Q: The target is antibiotic biosynthesis monooxygenase from Enterobacterales, possibly a single domain of it: MSVYIIASLTADPKAIKSIEPVLKELINKSRLENGCVRYDAFLGEKSVTFVEEWTSVDALNQHEKTIHFQALVLEIEKNNMGIEVNFVQSLM

The starting binder is a nanobody, numbered sequentially along its chain: DVQLQASGGGSVQAGGSLRLSCVASQNPFKRSNMGWYRQVPGSQRERVALIILFGTFYAGSVEGRFTISRDNAKNSIYLQMNNLKPEDSAVYYCRAKNNDTYWGQGTQVTVSS

Here is the predicted structure of the unmutated complex.
Amino acid sequence: MSVYIIASLTADPKAIKSIEPVLKELINKSRLENGCVRYDAFLGEKSVTFVEEWTSVDALNQHEKTIHFQALVLEIEKNNMGIEVNFVQSLM
Amino acid sequence: DVQLQASGGGSVQAGGSLRLSCVASQNPFKRSNMGWYRQVPGSQRERVALIILFGTFYAGSVEGRFTISRDNAKNSIYLQMNNLKPEDSAVYYCRAKNNDTYWGQGTQVTVSS
């Protein structure tokens, strides 16, 4: 079963700018993972929105153990960022 | 809006254990940056433990003694507090952070010598 995620990070624009290298590494490395169908991120003024598709829950679980994912989690903690994660379904 | 309800506080002797629960009124995956703070009268709320996605973070004073966990089926997070000390006495608050910050009502923890 495919897993679809729309997630957002919320923080001051300066905090978002400061973590851009971590975000770019996250995107590049995530796209190379087994089971990653889509991993895109979009910048807002106070937000970063992720659109993800994974082939399975197991693939997503492995993603959450990666160094590039854990690097993001550290930045969320350091910058006191807000986060919202929605598991969604494809309309088609 | 998210409503958070904390429970599980109480009185115990030093060395004892308590488990706090925080139930969210809505899907907790929308608010993956959740955690516990505590406050002693006259002081600001201090961070105790956070769960961010699948990462956990602890204040140094509680590391090794407290464990935060999540149960997505019950829209809940928990704080297992072991080897409690008198300095852990405080009102404990559950927090969720997305675009906004949401606080639960506090639950009192009292640890006696």
């Amino acid at each position: 079963m495919s897993v679809y995620i729309i997630a957002s990070l919320t923080a001051d624009p300066k905090a978002i700018k400061s973590i851009e290298p971590v975000l770019k590494e996250l995107i590049n490395k995530s796209r190379l993972e087994n089971g990653c169908v889509r991993y895109d991120a979009f910048l807002g003024e106070k937000s970063v929105t992720f659109v993800e598709e994974w082939t399975s829950v197991d693939a997503l679980n492995q993603h959450e153990k990666t160094i590039h994912f854990q690097a993001l989690v550290l930045e969320i903690e350091k910058n006191n960022m807000g986060i919202e994660v929605n598991f969604v379904q494809s309309l088609m | 809006d998210v409503q958070l309800q904390a429970s599980g506080g109480g009185s115990v002797q030093a060395g004892g254990s308590l488990r706090l629960s925080c139930v969210a009124s809505q899907n907790p995956f929308k608010r993956s940056n959740m955690g516990w703070y505590r406050q002693v009268p006259g002081s600001q709320r201090e961070r105790v433990a956070l769960i961010i996605l699948f990462g956990t973070f602890y204040a140094g004073s509680v590391e090794g003694r407290f464990t935060i966990s999540r149960d997505n089926a019950k829209n809940s997070i928990y704080l297992q507090m072991n080897n409690l000390k008198p300095e852990d006495s405080a009102v404990y608050y559950c927090r969720a952070k997305n675009n906004d910050t949401y606080w639960g009502q506090g639950t009192q923890v009292t640890v006696s010598s």

A: All the structures and effects discussed here come from computer prediction, not measurement, and real binding may differ.

Q: What does F57Y, in the binder's CDR2, do to affinity for the target?

A: It reduces the predicted affinity. Phe57 rests against Val73, Leu74 and Glu77 on a target helix, and tyrosine keeps those contacts. Its added hydroxyl may be unwelcome on this largely nonpolar patch, though the contacts alone don't explain the loss.

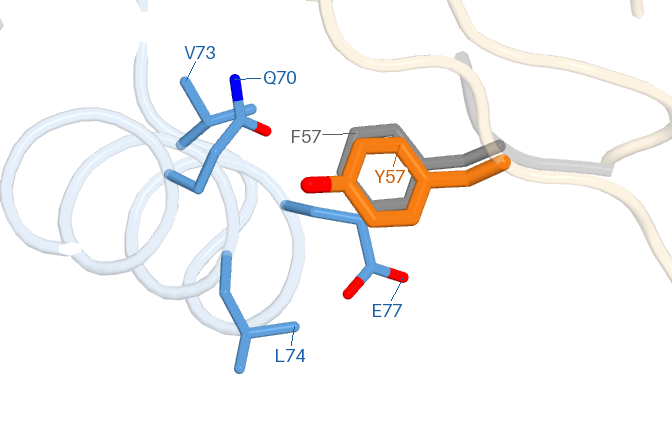
F57Y beside target Gln70, Val73, Leu74 and Glu77, with the old side chain in gray, the new one in orange and target residues in blue. Only one of the repeated predictions is pictured each time, with dashes for its possible hydrogen bonds; the discussion ignores those that don't recur across predictions.

Q: Is binding preserved in the F57L variant?

A: No, predicted binding is greatly reduced, and the binder can't be placed reliably. Leucine is still hydrophobic, but it lacks the broad, flat ring that seems to suit target Val73, Leu74 and Glu77.

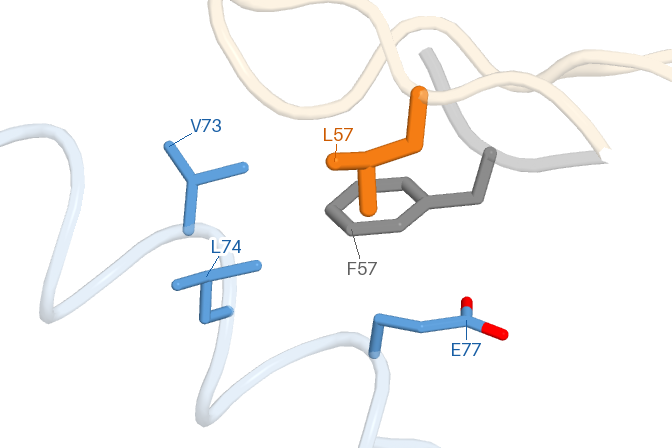
F57L with target Val73, Leu74 and Glu77.

Q: Would L53I, also in CDR2, be preferred over the parent sequence?

A: No, the parent is expected to bind far better. Leu53 nestles among target Phe69, Val73 and Ile83, whereas the variant has no dependable binding position. Isoleucine is the same size but branches closer to the backbone, so shape probably matters here.

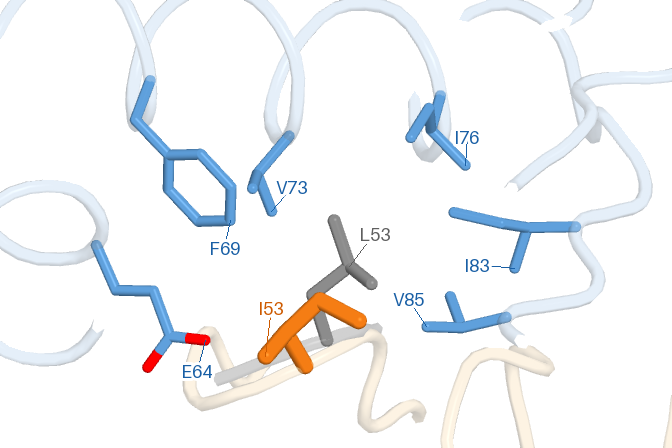
L53I laid onto the parent's pose, with target Phe69, Val73, Ile76 and Ile83 among the residues drawn.

Q: What does N99K, in CDR3, do to affinity?

A: It raises the predicted affinity, and Lys99 joins the parent sequence. Asn99 hydrogen-bonds to target Thr10, while lysine only grazes that residue. The bond is evidently dispensable, but the contacts don't account for the gain.

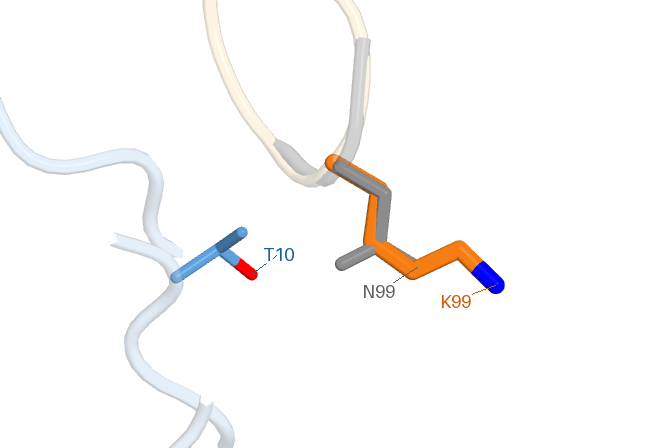
N99K with target Thr10.

Q: Is binding preserved with K97I, nearby in CDR3?

A: No, it falls sharply in the prediction, and no convincing complex forms. Lys97 lies along target Asn80, Met81 and Gly82, and its backbone hydrogen-bonds to that of target Ile83. A shorter, branched side chain may be unable to follow this stretch as flexible lysine does.

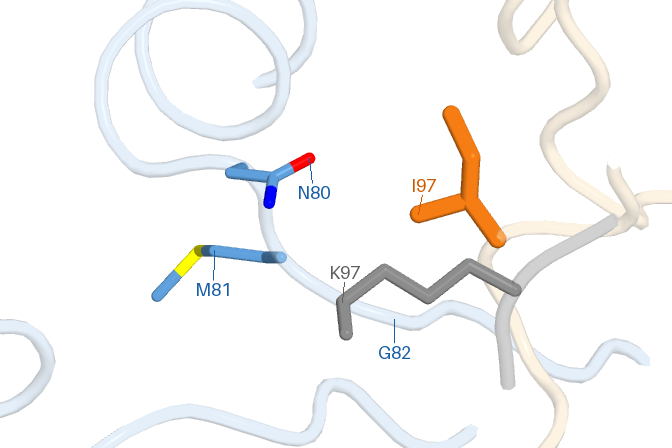
K97I laid onto the parent's pose, with target Asn80, Met81 and Gly82.

Q: Would N33Y, in CDR1, be preferred over the parent sequence?

A: No, the parent's predicted binding is much stronger. Asn33 hydrogen-bonds to the backbone of target Met81, and with tyrosine the binder's placement becomes uncertain. The bulky ring probably can't fit where the small amide does.

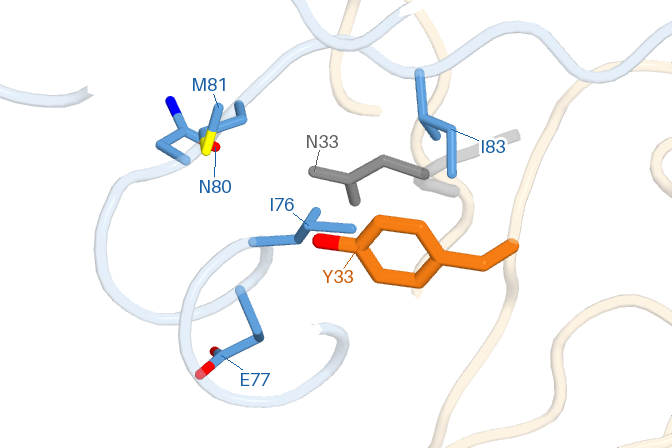
N33Y with target Ile76, Glu77, Asn80, Met81 and Ile83.

Q: What do L53W, F57N and N98H together do to affinity?

A: They reduce the predicted affinity greatly, leaving no trustworthy arrangement. Tryptophan may crowd Leu53's site among target Phe69, Val73 and Ile83, and asparagine removes the ring at position 57. Asn98, in CDR3, only skims target Thr10 and Gly82 to Glu84. The blame can't be divided among the changes.

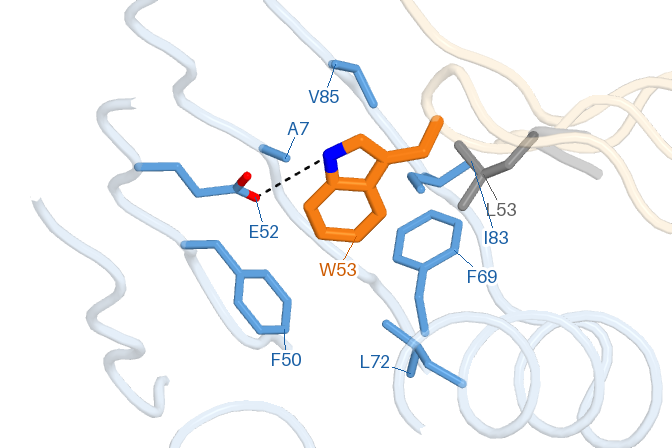
L53W from the combined variant, with target Phe69, Leu72, Ile83 and Val85 among the residues drawn.

Q: Is binding preserved with F57L now that the parent carries Lys99?

A: No, the computed binding is again much weaker. This time leucine does reach target Val73, Leu74 and Glu77. Binder Asn33 also gains contact with target Ile83, and framework residues Arg47 and Leu50 with target Glu77. Touching the same residues apparently doesn't replace the fit of the ring.

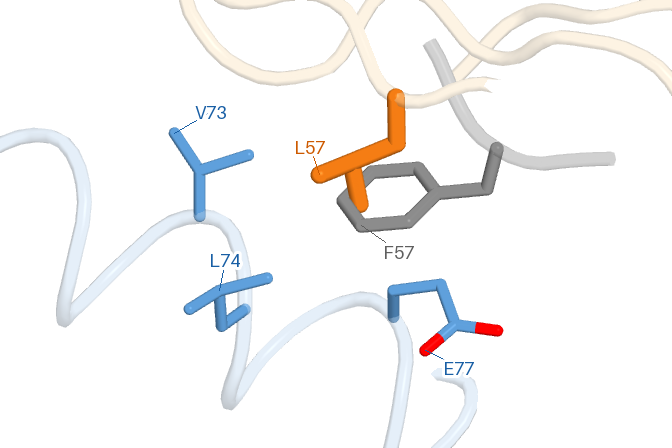
F57L in the Lys99 background, with target Val73, Leu74 and Glu77.

Q: Would a variant with S32W, I52Y and K99L be preferred over the parent sequence?

A: No, the parent is predicted to bind far better, and the variant finds no credible position. Ser32 in CDR1 and Lys99 only brush target Ile83 and Thr10, respectively, while Ile52 in CDR2 sits against target Val73, Ile76 and Glu77. The large new rings may crowd the interface, but no single change is isolated.

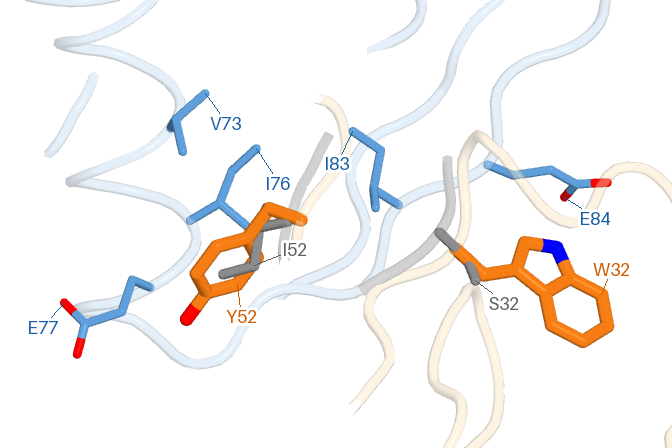
I52Y and S32W laid onto the parent's pose, with target Val73, Ile76, Glu77, Ile83 and Glu84.

Q: What does I52V do to affinity?

A: It lowers the predicted affinity. Valine, a carbon smaller, still meets target Val73 and Ile76 but loses Glu77, while binder Asn33 picks up contact with target Ile83. The shorter reach may carry a cost in this parent.

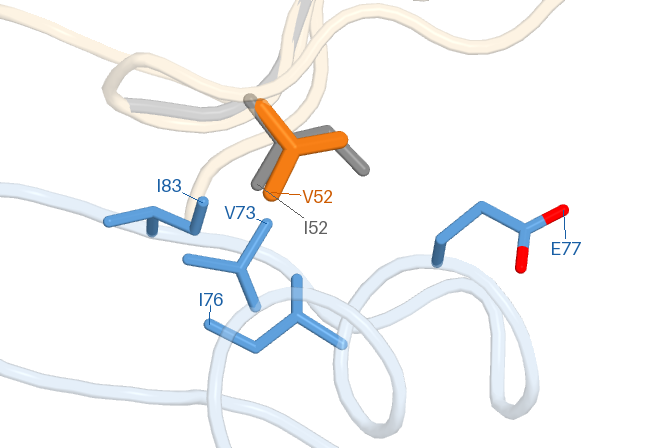
I52V with target Val73, Ile76, Glu77 and Ile83.

Q: Is binding preserved when F57Y is combined with Lys99?

A: No, it is expected to be much weaker. Tyr57 now hydrogen-bonds to target Gln70 and keeps Val73 and Glu77, but loses Leu74. Tyrosine fares worse with or without that bond, which suggests that the site prefers a wholly nonpolar ring.

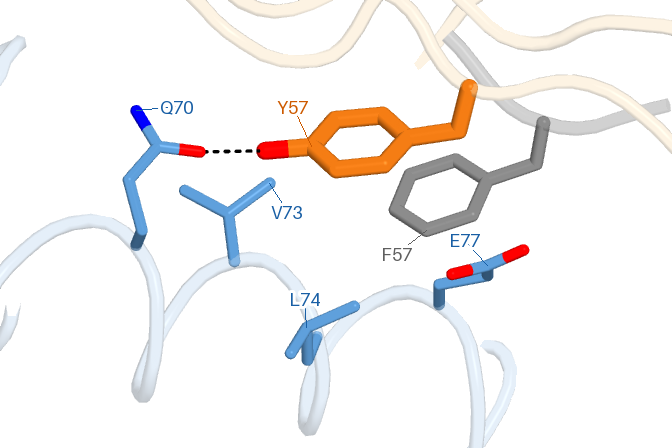
F57Y in the Lys99 background, with target Gln70, Val73, Leu74 and Glu77.

Q: Would R31N and N33D in CDR1, with G55N in CDR2, be preferred over the parent sequence?

A: No, the parent binds better in the prediction. Position 31 gives up a salt bridge to target Glu64 and contact with Val85 and Phe87, and merely grazes Ile83. Asp33, whose side chain can't donate a hydrogen bond, loses the link to target Met81. Binder Lys97 also loses its backbone bond to target Ile83.

In return, position 55 goes from brushing target Val73 to resting on it and hydrogen-bonding to Gln70, and binder Phe54 reaches target Phe69. The losses seem to outweigh the gains, though no one change can be blamed.

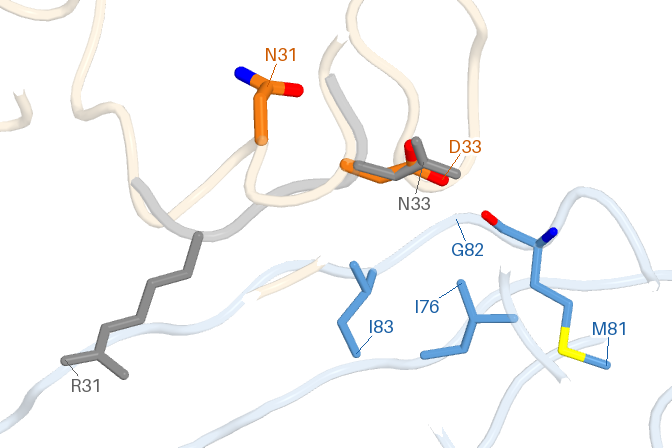
R31N and N33D, with the old binder laid onto the new pose, beside target Ile76, Met81, Gly82 and Ile83.

Q: What does F54S, in CDR2, do to affinity?

A: It raises the predicted affinity, so Ser54 is carried forward with Lys99. Phe54 leans on target Glu64, an acidic partner for a greasy ring, whereas serine hydrogen-bonds to target Gln70. A small polar side chain probably suits this polar spot better.

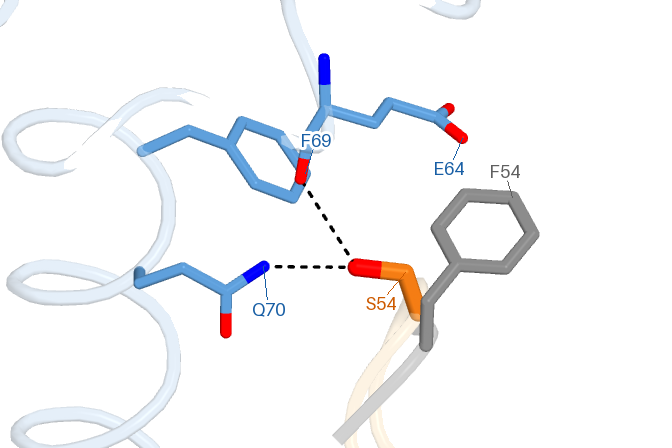
F54S with target Glu64, Phe69 and Gln70.

Q: Is binding preserved in the I52F variant?

A: No, predicted binding drops steeply. The ring keeps target Val73 and Ile76, loses Glu77 and reaches Phe69, Ile83 and Val85, and the binder shifts. Binder Leu53 loses target Phe69 and Val73. Binder Asn33 trades its bond to target Met81 for one to the Val73 backbone and contact with Ile76, while framework Tyr37 bonds to target Glu77. Despite the new contacts, the ring seems to displace a better arrangement.

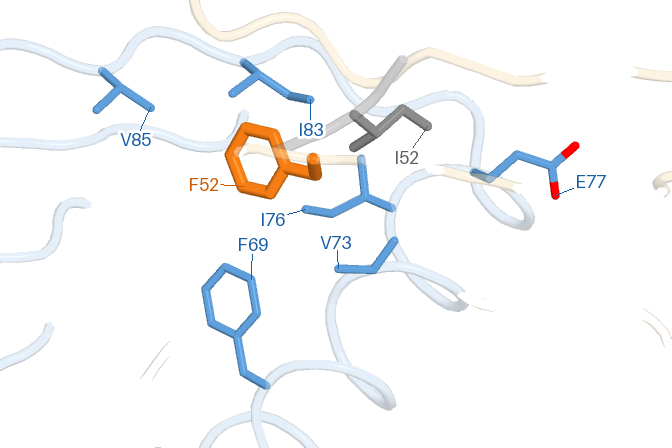
I52F with target Phe69, Val73, Ile76, Glu77, Ile83 and Val85.

Q: Would T101S, in CDR3, be preferred over the parent sequence?

A: No, the parent is expected to bind better. Neither residue makes lasting contact with the target, yet binder Arg95 loses its hydrogen bond to target Asn80, while binder Asn33 gains contact with target Ile83. Threonine may help indirectly by holding the loop in shape.

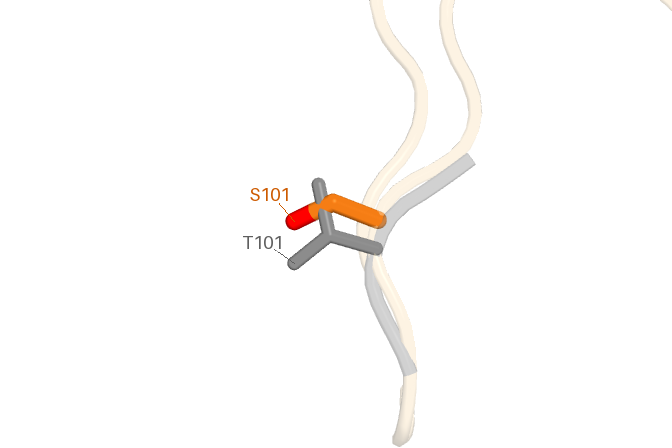
T101S, with no target residue close enough to be drawn.

Q: What does N98Y do to affinity?

A: It reduces the predicted affinity. Like asparagine, tyrosine only skims target Thr10, Gly82 and Ile83, and it loses a faint contact with Glu84. The extra bulk gains nothing, but such small differences don't clearly explain the loss.

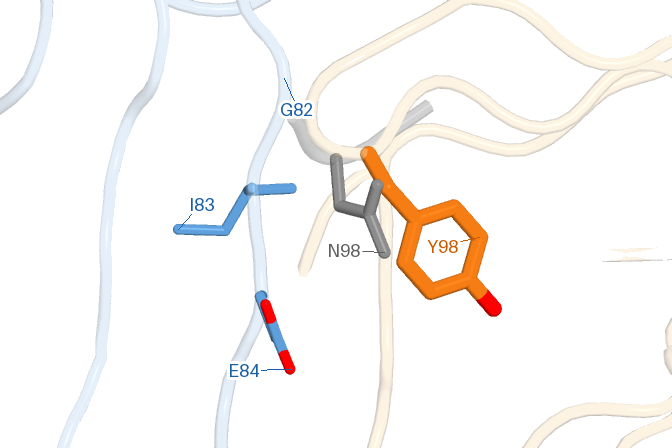
N98Y with target Gly82, Ile83 and Glu84.

Q: Is binding preserved with R31F, S32A and N98G together?

A: It is preserved and improved in the prediction, and all three enter the parent sequence. In the preceding parent, Arg31 rests on target Val85 and bonds to its backbone, whereas Phe31 only brushes Ile83. Position 32, however, goes from grazing target Ile83 to sitting against it with a backbone-to-backbone hydrogen bond.

Gly98 keeps asparagine's light contacts, and the backbone of binder Lys99 gains a bond to target Glu84. The smaller residues may let the loops settle against the target strand, but the credit belongs to the set.

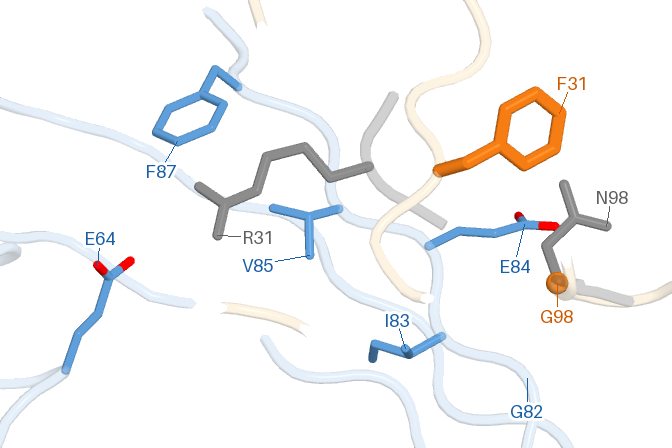
R31F and N98G, with target Glu64, Gly82, Ile83, Glu84, Val85 and Phe87.

Q: Would I52V be preferred over this updated parent sequence?

A: No, neither is predicted to bind noticeably better, and Ile52 stays. Valine again keeps target Val73 and Ile76 and loses Glu77. The cost of that trimming seems to depend on the rest of the binder, though these contacts don't show why.

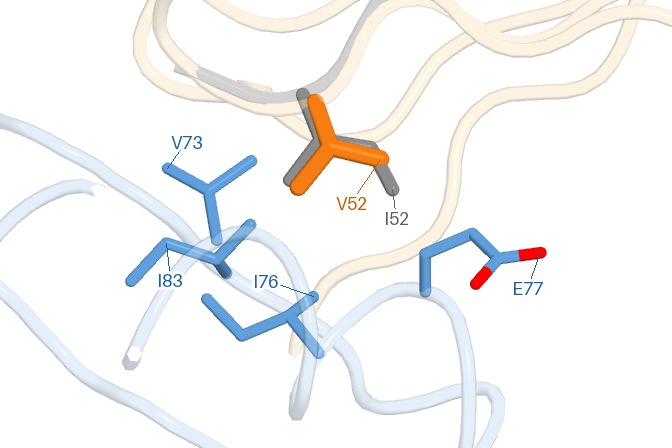
I52V in the updated parent, with target Val73, Ile76, Glu77 and Ile83.

Q: What does K97Y do to affinity?

A: It reduces the predicted affinity greatly, and the binder has no reliable placement. Like isoleucine, tyrosine may be unable to reproduce lysine's slender fit along target Asn80 to Gly82 while keeping the backbone bond to Ile83. Losing the positive charge could also matter.

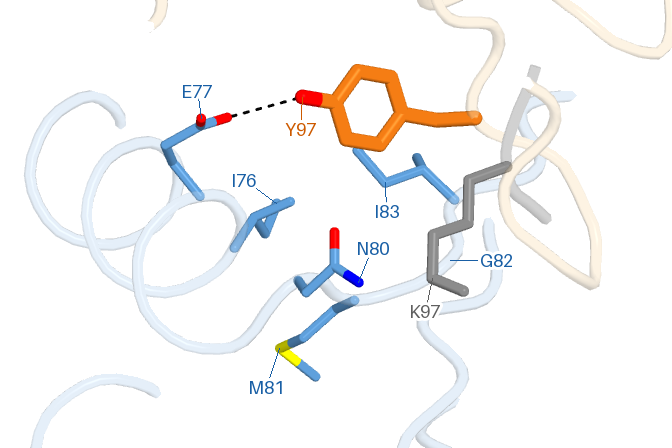
K97Y with target Ile76, Glu77, Asn80, Met81, Gly82 and Ile83.

Q: Which design is best overall?

A: The one carrying R31F, S32A, F54S, N98G and N99K, which has a confidently modelled interface and is predicted to bind far better than the start: DVQLQASGGGSVQAGGSLRLSCVASQNPFKFANMGWYRQVPGSQRERVALIILSGTFYAGSVEGRFTISRDNAKNSIYLQMNNLKPEDSAVYYCRAKGKDTYWGQGTQVTVSS

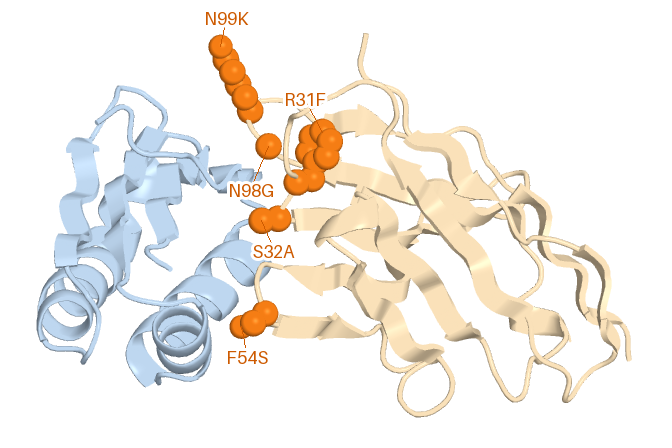
The whole final complex, with the target in pale blue, the binder in pale orange and side chains that differ from the start as orange spheres.

Q: What does this target want from a binder?

A: The predictions favor a closely fitted hydrophobic CDR2 against the target's helix. That means leucine at 53 for target Phe69, Val73 and Ile83, and phenylalanine at 57 for Val73, Leu74 and Glu77. Position 52 suits isoleucine, with valine tolerated only in the final background. At 54 they favor small, polar serine, which in the final complex bonds to target Gln70 and the Glu64 backbone. Framework Arg47 makes a salt bridge to target Glu77, though it is never varied.

Along the neighboring loop and strand, they favor hydrogen bonds, many involving backbone. Binder Lys30 bonds to target Val85, Ala32 and Lys97 to Ile83, Asn33 to Met81, Arg95 to Asn80, and Lys99 to Glu84. Small residues at 32 and 98 do well as a set with Phe31, and threonine is preferred to serine at 101.

The predictions argue against rings at 33, 52, 97 and 98, isoleucine at 53 or 97, and tyrosine or leucine at 57. They favor keeping the fit of these core residues over adding contacts that disturb it.